Substitutions in a nanobody against a bacterial DUF3368 domain-containing protein

Target, the DUF3368 domain-containing protein: MPESGSAYYFDTVTLSNFALSGRLDLVIARYGRCANVTSQVLDEVADEIVAGYSRLREVEKAVANGEFGDAGSFNSDERDTYRGLLRALSPGEASCITLALTRGGVVVTDDRAARNCCFDYNIDVTGTVGILKACVLDGTLSGQEADEVLKSMTAAGYRSPVRGISAIVR

Starting nanobody, numbered sequentially: EVQLVESGGGLVQPGGSLRLSCAASGGDSNLNYVGWFRQAPGKEREFVAAILTLIDVTAYADSVKGRFTISADNSKNTAYLQMNSLKPEDTAVYYCAKRKSSNGFDWGQGTLVTVSS

A model of the two together, with the target as the first chain:
């Protein structure tokens, strides 16, 4: 069984980039139940839906349909760690890093502070561009298709660090 | 390769105190995230305490809160567990661990703590 892979803890912004571009399917297909959406990230998604980002209901539907893994509730040491991380990070980011610290796995975030925290604590990290690049490298998307997805994300508000995915995979 | 060496275990009467040390050396020996775990005979390894040293955040298992204190001295690459008001149920082999990567921990060899009259 090749399923010894790590858990992936997606922050709100990364999930939003995929959902608002209409490509949440890429996350579900690539990671399945290895992708985890914490209750804190779900709360942030709900806040964004109330703020007008109605397409994010696709995230709520995917969770309700069991398309993501269930990390469950924090135990007491995780709660203490989470509270400490809230001093510098959003609830969604703090929850992802808490679980990665205690349970292992990869944090999926584009936020600089969250990524620096991961580096400081030896947590593997990826993000929006990293996932799109991986989709090209494994043949799920052509370079052109990944560039189109990225363009849809930037049209929806994502501030991409790169002009195109095809340019960074050659 | 990082090495973790625990010390300070021993035999102590109920109500007594012990201070455990965990010295890290070699490789990536930073103690940015370090924890203590314990395993009693016939039981699974359980969490005791952890510290995120860069922001001085501590976490404790409910069974040890108020009695145990974790600390670290990054200048010495050493973590400590001060154990007060020890009870027979604290008897276990105590292990320190540091975050190796997303895939796990580096572990020490363990130090035995026996609490018995």

Every structure and effect here comes from computational prediction, with nothing measured in a lab.

1. The first candidate, L54Y/S102T, is expected to hurt badly. In the starting nanobody, Leu54 of CDR2 rests against target Asp120 and Tyr121, while Ser102 of CDR3 hydrogen-bonds to the backbone of target Gly105 and Asp124. Both replacements add bulk and may crowd these spots, but the candidate has no reliable docking, and neither can be blamed alone.

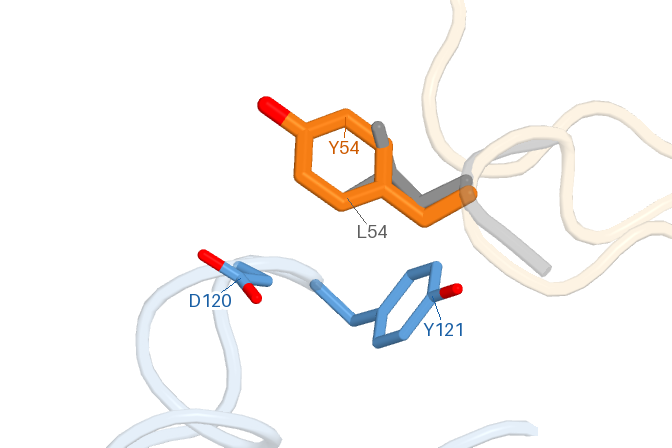
L54Y overlaid on the earlier pose near target Asp120 and Tyr121, with the old side chain gray, the new one orange and target residues blue. These views use one predicted model apiece and draw its polar contacts as dashes; the text counts only contacts that most of the models share.

2. N32E/F105L is also expected to hurt severely. Asn32 of CDR1 hydrogen-bonds to the target's Asp120 backbone and lies against its Tyr121, whereas Phe105 of CDR3 only grazes target Leu101. Glutamate would bring negative charge close to an aspartate, a plausible reason that no clear binding mode remains, though losing the phenyl ring may contribute.

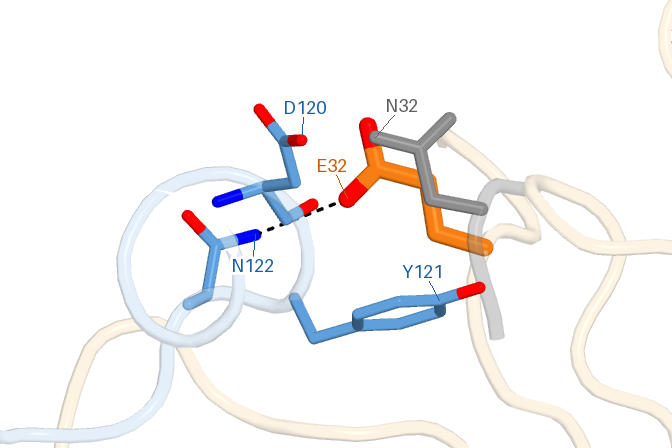
N32E beside target Asp120, Tyr121 and Asn122.

3. R99E alone is expected to hurt greatly. Arg99 of CDR3 hydrogen-bonds to the backbone of target Ala100 and Leu101 and leans on that leucine. Glutamate is shorter and cannot donate hydrogen bonds to backbone carbonyls, which probably explains why the predicted complex becomes uncertain.

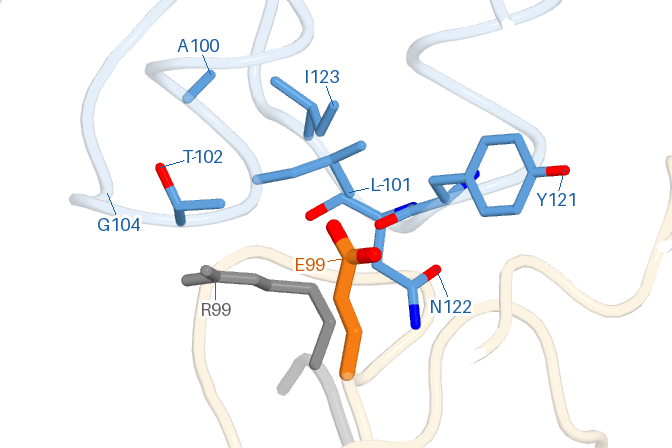
R99E overlaid on the earlier pose, with target residues including Ala100, Leu101 and Asn122.

4. I55L is expected to help, and it becomes the running best. Ile55 of CDR2 only brushes target Gly84, Leu85, Arg87 and Tyr121. Leu55 forms backbone hydrogen bonds to the last two, although binder Asp28 loses its bond to target Asn122. Moving the side chain's branch away from the backbone may let the loop settle closer.

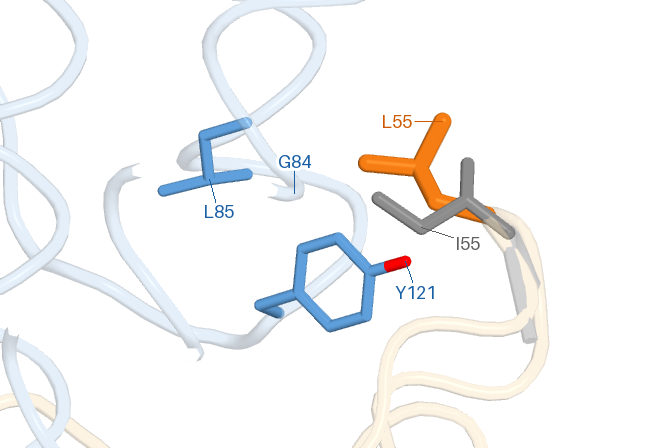
I55L beside target Gly84, Leu85 and Tyr121.

5. Built on the Leu55 design, Y33V/R99P is expected to hurt sharply. Tyr33 of CDR1 lies against target Leu101 and Tyr121, and binder Arg99 now engages target Asn122 as well as Ala100 and Leu101. The pair removes both an aromatic ring and arginine's hydrogen-bond donors, and either loss could explain the lack of a dependable placement.

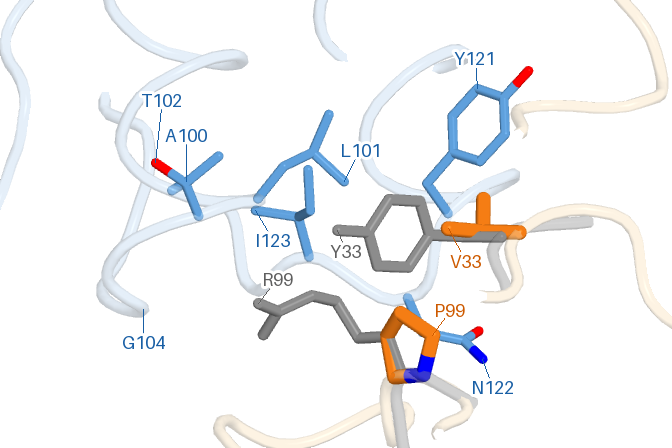
Y33V/R99P overlaid on the earlier pose, with target residues including Leu101, Tyr121 and Asn122.

6. R99V is expected to hurt heavily too. Valine offers neither arginine's reach nor its side-chain bonds to the backbone of target Ala100 and Leu101, and no convincing complex emerges. Taken with R99E, this suggests that the site needs a long hydrogen-bond donor.

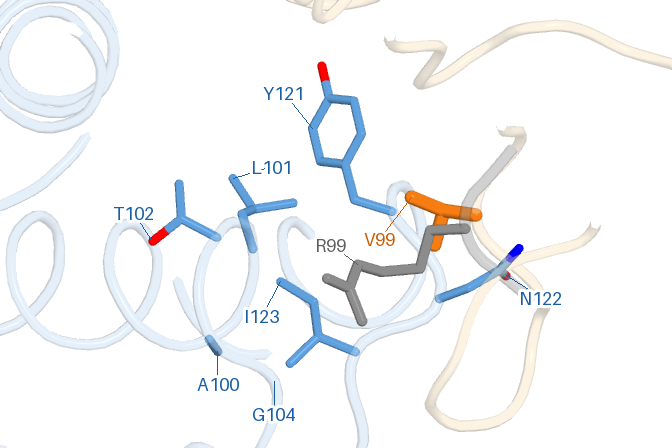
R99V overlaid on the earlier pose, with target residues including Ala100, Leu101 and Asn122.

7. A59V is expected to hurt a great deal. Ala59 of CDR2 fits against Asp77 and Asp80 on a target helix. A branched hydrophobic group may sit awkwardly on that acidic surface, but the candidate's docking is too uncertain to show it.

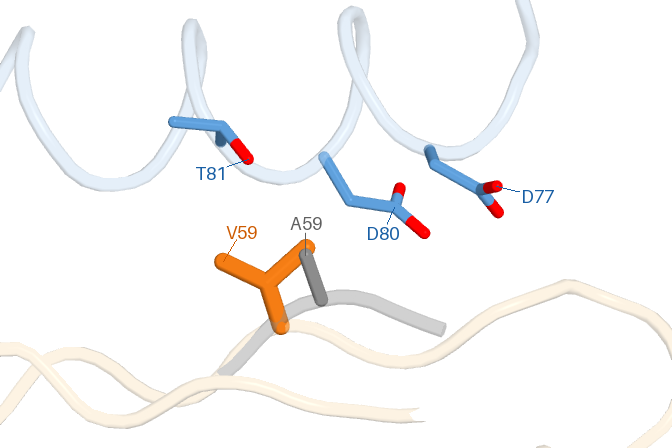
A59V beside target Asp77, Asp80 and Thr81.

8. L55N/A59I is expected to hurt, though less drastically. Binder Asn55 touches and hydrogen-bonds to target Tyr121 but lacks leucine's backbone bond to target Arg87. Binder Ile59 keeps target Asp77 and trades Asp80 for Thr81. Elsewhere, binder Leu52 leaves target Leu101, and binder Arg99 loses its bond to target Ala100, suggesting a shifted interface. Since isoleucine is accommodated here, size alone cannot explain the A59V result.

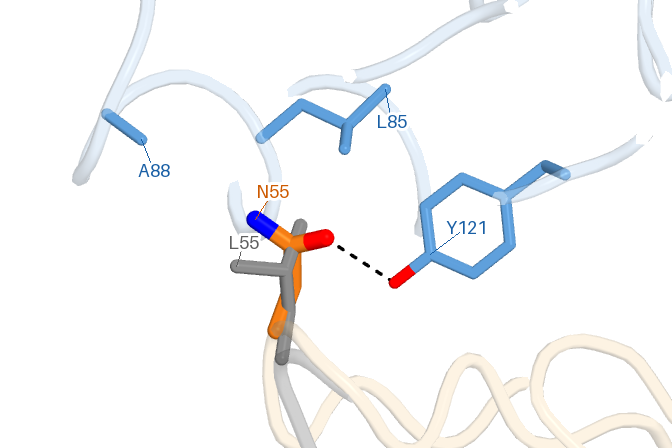
L55N beside target Leu85, Ala88 and Tyr121.

9. S102I is expected to hurt severely. In the running best, binder Ser102 only skims target Asn122 and Asp124, so these contacts do not explain the loss of a reliable complex. Its hydrogen bonds in the starting design suggest that a small polar residue suits this approach to the target's loops.

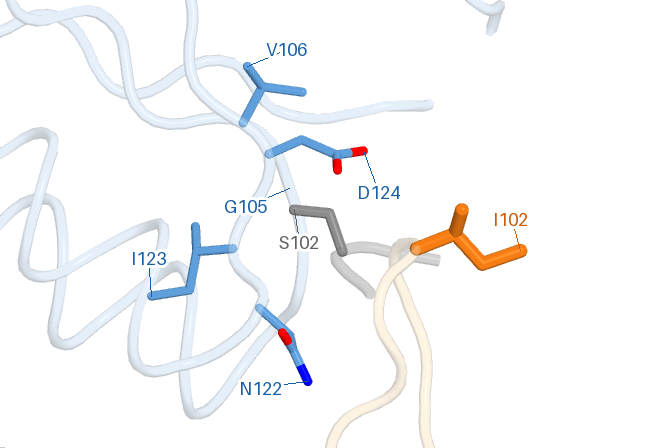
S102I overlaid on the earlier pose, with target residues including Gly105, Asn122 and Asp124.

10. On its own, Y33L is expected to hurt badly. Binder Tyr33 sits against target Leu101 and Tyr121, whereas the leucine version finds no trustworthy placement. Hydrophobicity alone seems insufficient, and a flat ring may be what fits.

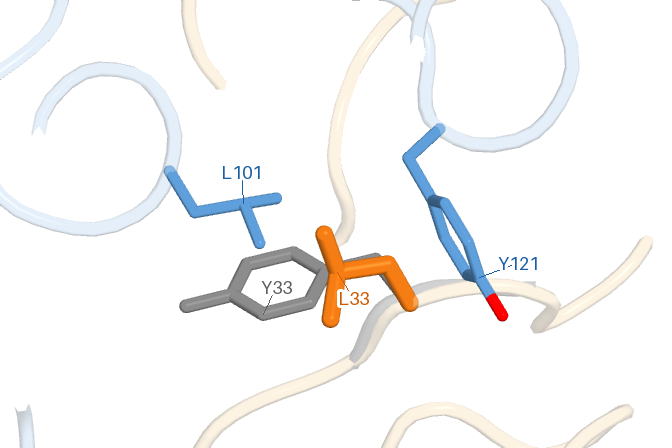
Y33L overlaid on the earlier pose near target Leu101 and Tyr121.

11. Together, N32W/S102K is expected to hurt greatly. Tryptophan replaces the small amide that bonds to the target's Asp120 backbone, and lysine puts a long charged chain where serine lightly meets target Asn122 and Asp124. Crowding is possible at either site, but there is no dependable structure to distinguish them.

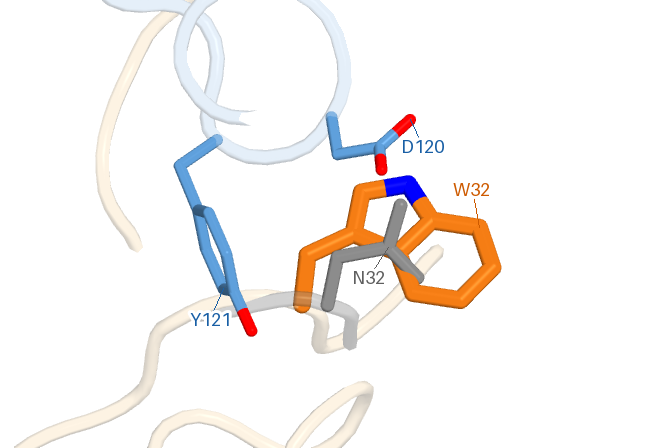
N32W beside target Asp120 and Tyr121.

12. N30S/D56P is expected to help, and both substitutions carry forward. Position 30 in CDR1 has no lasting target contact before or after. In CDR2, Asp56 only grazes target Arg87, while Pro56 makes a backbone hydrogen bond to it, replacing the one from binder Leu55. Proline may hold the loop in a favorable shape, although this candidate does not isolate its effect.

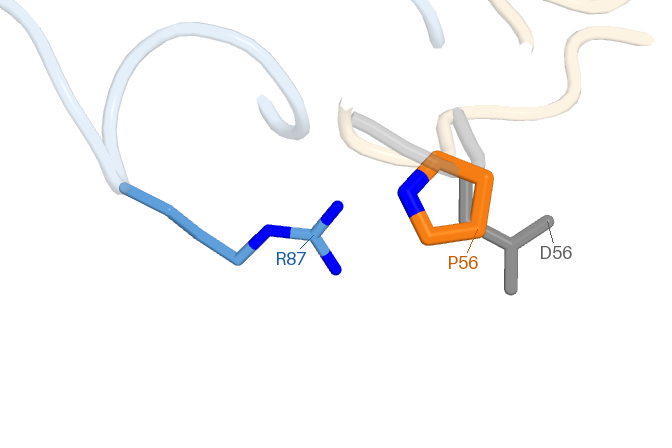
D56P beside target Arg87.

13. L55I/P56D is expected to hurt sharply. It restores the original CDR2, giving up the proline that bonds to target Arg87 and the leucine that brushes target Leu85, Arg87 and Tyr121. With only N30S left, the docking is unreliable, which suggests that the gains so far depend on CDR2.

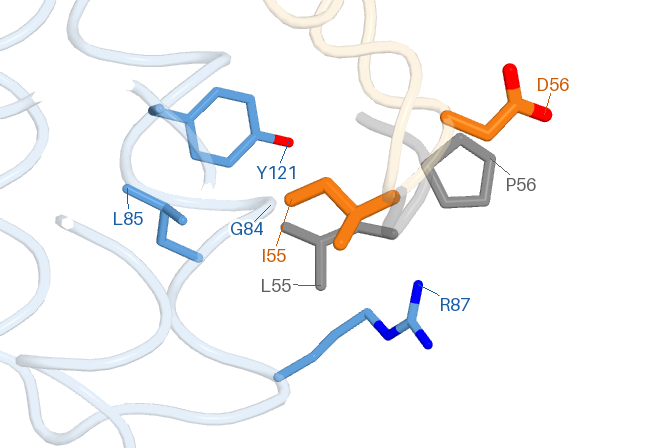
L55I/P56D beside target Gly84, Leu85, Arg87 and Tyr121.

14. P56Y/R99N is likewise expected to hurt heavily. Tyrosine removes proline's constraint beside target Arg87, and asparagine, though a hydrogen-bond donor, is probably too short to reach the backbone of target Ala100 and Leu101. The uncertain complex matches the other Arg99 replacements, but both substitutions may contribute.

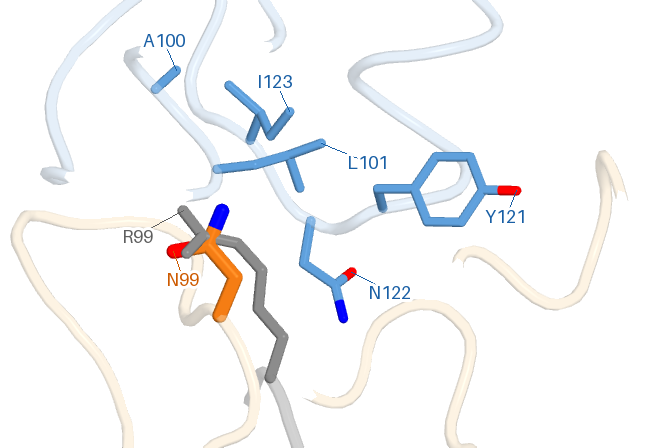
R99N with target residues including Ala100, Leu101 and Asn122.

15. Y33H/G104D is expected to help and gives a new running best. Binder Tyr33 at this stage contacts only target Leu101, while His33 also meets target Tyr121. Position 104 of CDR3 has no steady partner as either glycine or aspartate. Elsewhere, binder Asp62 gains a hydrogen bond to target Ser76, and binder Arg99 engages target Asn122 while losing its bond to Ala100. Binder Ala59 and Tyr60 both let go of target Asp80. These scattered shifts do not reveal which substitution helps.

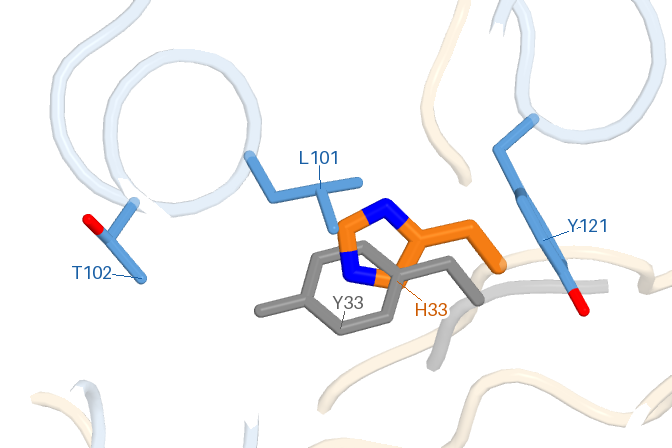
Y33H beside target Leu101, Thr102 and Tyr121.

16. K100Y/N103S is expected to hurt severely. In CDR3, Lys100 scarcely reaches target Asn122, and Asn103 hydrogen-bonds to the target's Gly105 backbone. Serine may fall short of that bond, or tyrosine may disturb the loop, but the predicted complex is too uncertain to tell.

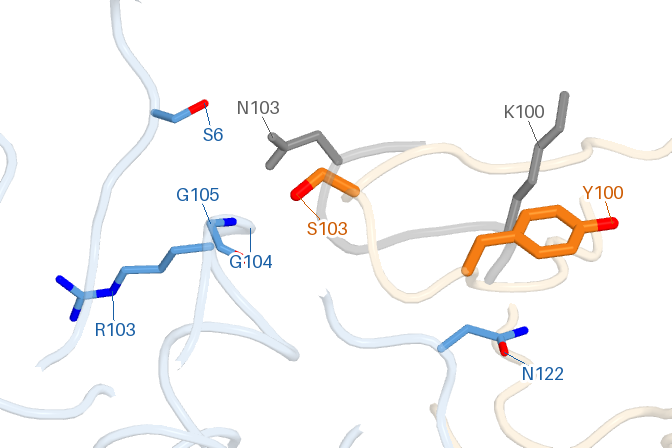
K100Y/N103S overlaid on the earlier pose, with target residues including Ser6, Gly105 and Asn122.

17. The reversion H33Y is expected to help and is kept. Binder Tyr33 retains target Leu101 but drops histidine's contact with target Tyr121. Binder Ser102 gains packing against target Gly104, while binder Arg99 leaves target Ile123, and these contacts do not clearly explain the gain. The sequence now differs from candidate 12 only by G104D, so that substitution appears to drive the gain in candidate 15, perhaps by restricting CDR3's flexibility.

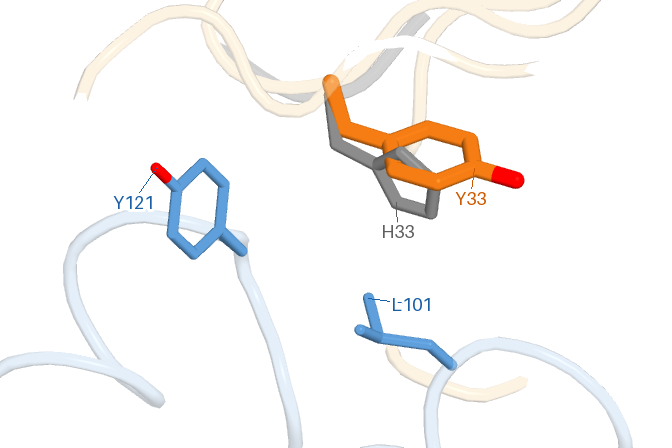
H33Y beside target Leu101 and Tyr121.

The overall best is candidate 17, which carries N30S/I55L/D56P/G104D. Its interface is modelled with confidence and is predicted to be far better than that of the start.

Its sequence: EVQLVESGGGLVQPGGSLRLSCAASGGDSSLNYVGWFRQAPGKEREFVAAILTLLPVTAYADSVKGRFTISADNSKNTAYLQMNSLKPEDTAVYYCAKRKSSNDFDWGQGTLVTVSS

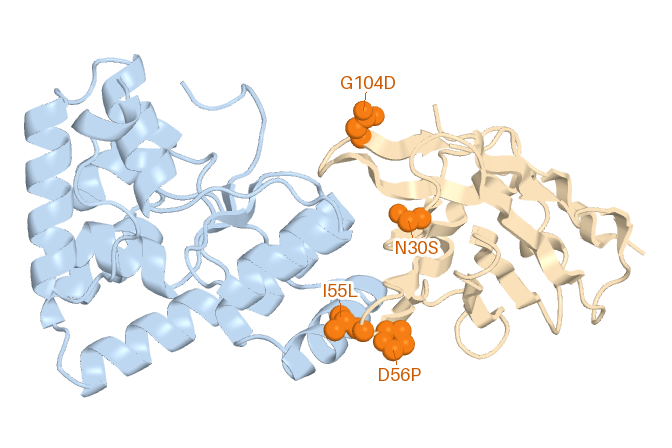
The whole final complex, with the target pale blue, the binder pale orange and side chains that differ from the start as orange spheres.

The predictions favor a binder that covers target Leu101 and Tyr121 while hydrogen-bonding to the nearby backbone. On the nanobody, that means a long donor at Arg99, an aromatic ring at 33 (preferably tyrosine), a compact amide at Asn32, and leucines at 52 and 54. Small polar Ser102 and Asn103 meet the target's loop backbone around Gly105, with the serine also reaching Asp124. Of these positions, only 33, 99 and 102 are tested individually.

Along the target helix from Ser76 to Arg87, the favored design uses Leu55 followed by Pro56, whose backbone bonds to that arginine. Binder Phe47, Val57 and Ala59 supply packing, Asp62 bonds to target Ser76, and Lys65 forms a salt bridge with target Asp80. Aspartate at binder position 104 is favored despite lacking a steady contact. The predictions argue against replacing Arg99, putting aliphatic residues at 33, adding branched side chains at 59, or enlarging Ser102.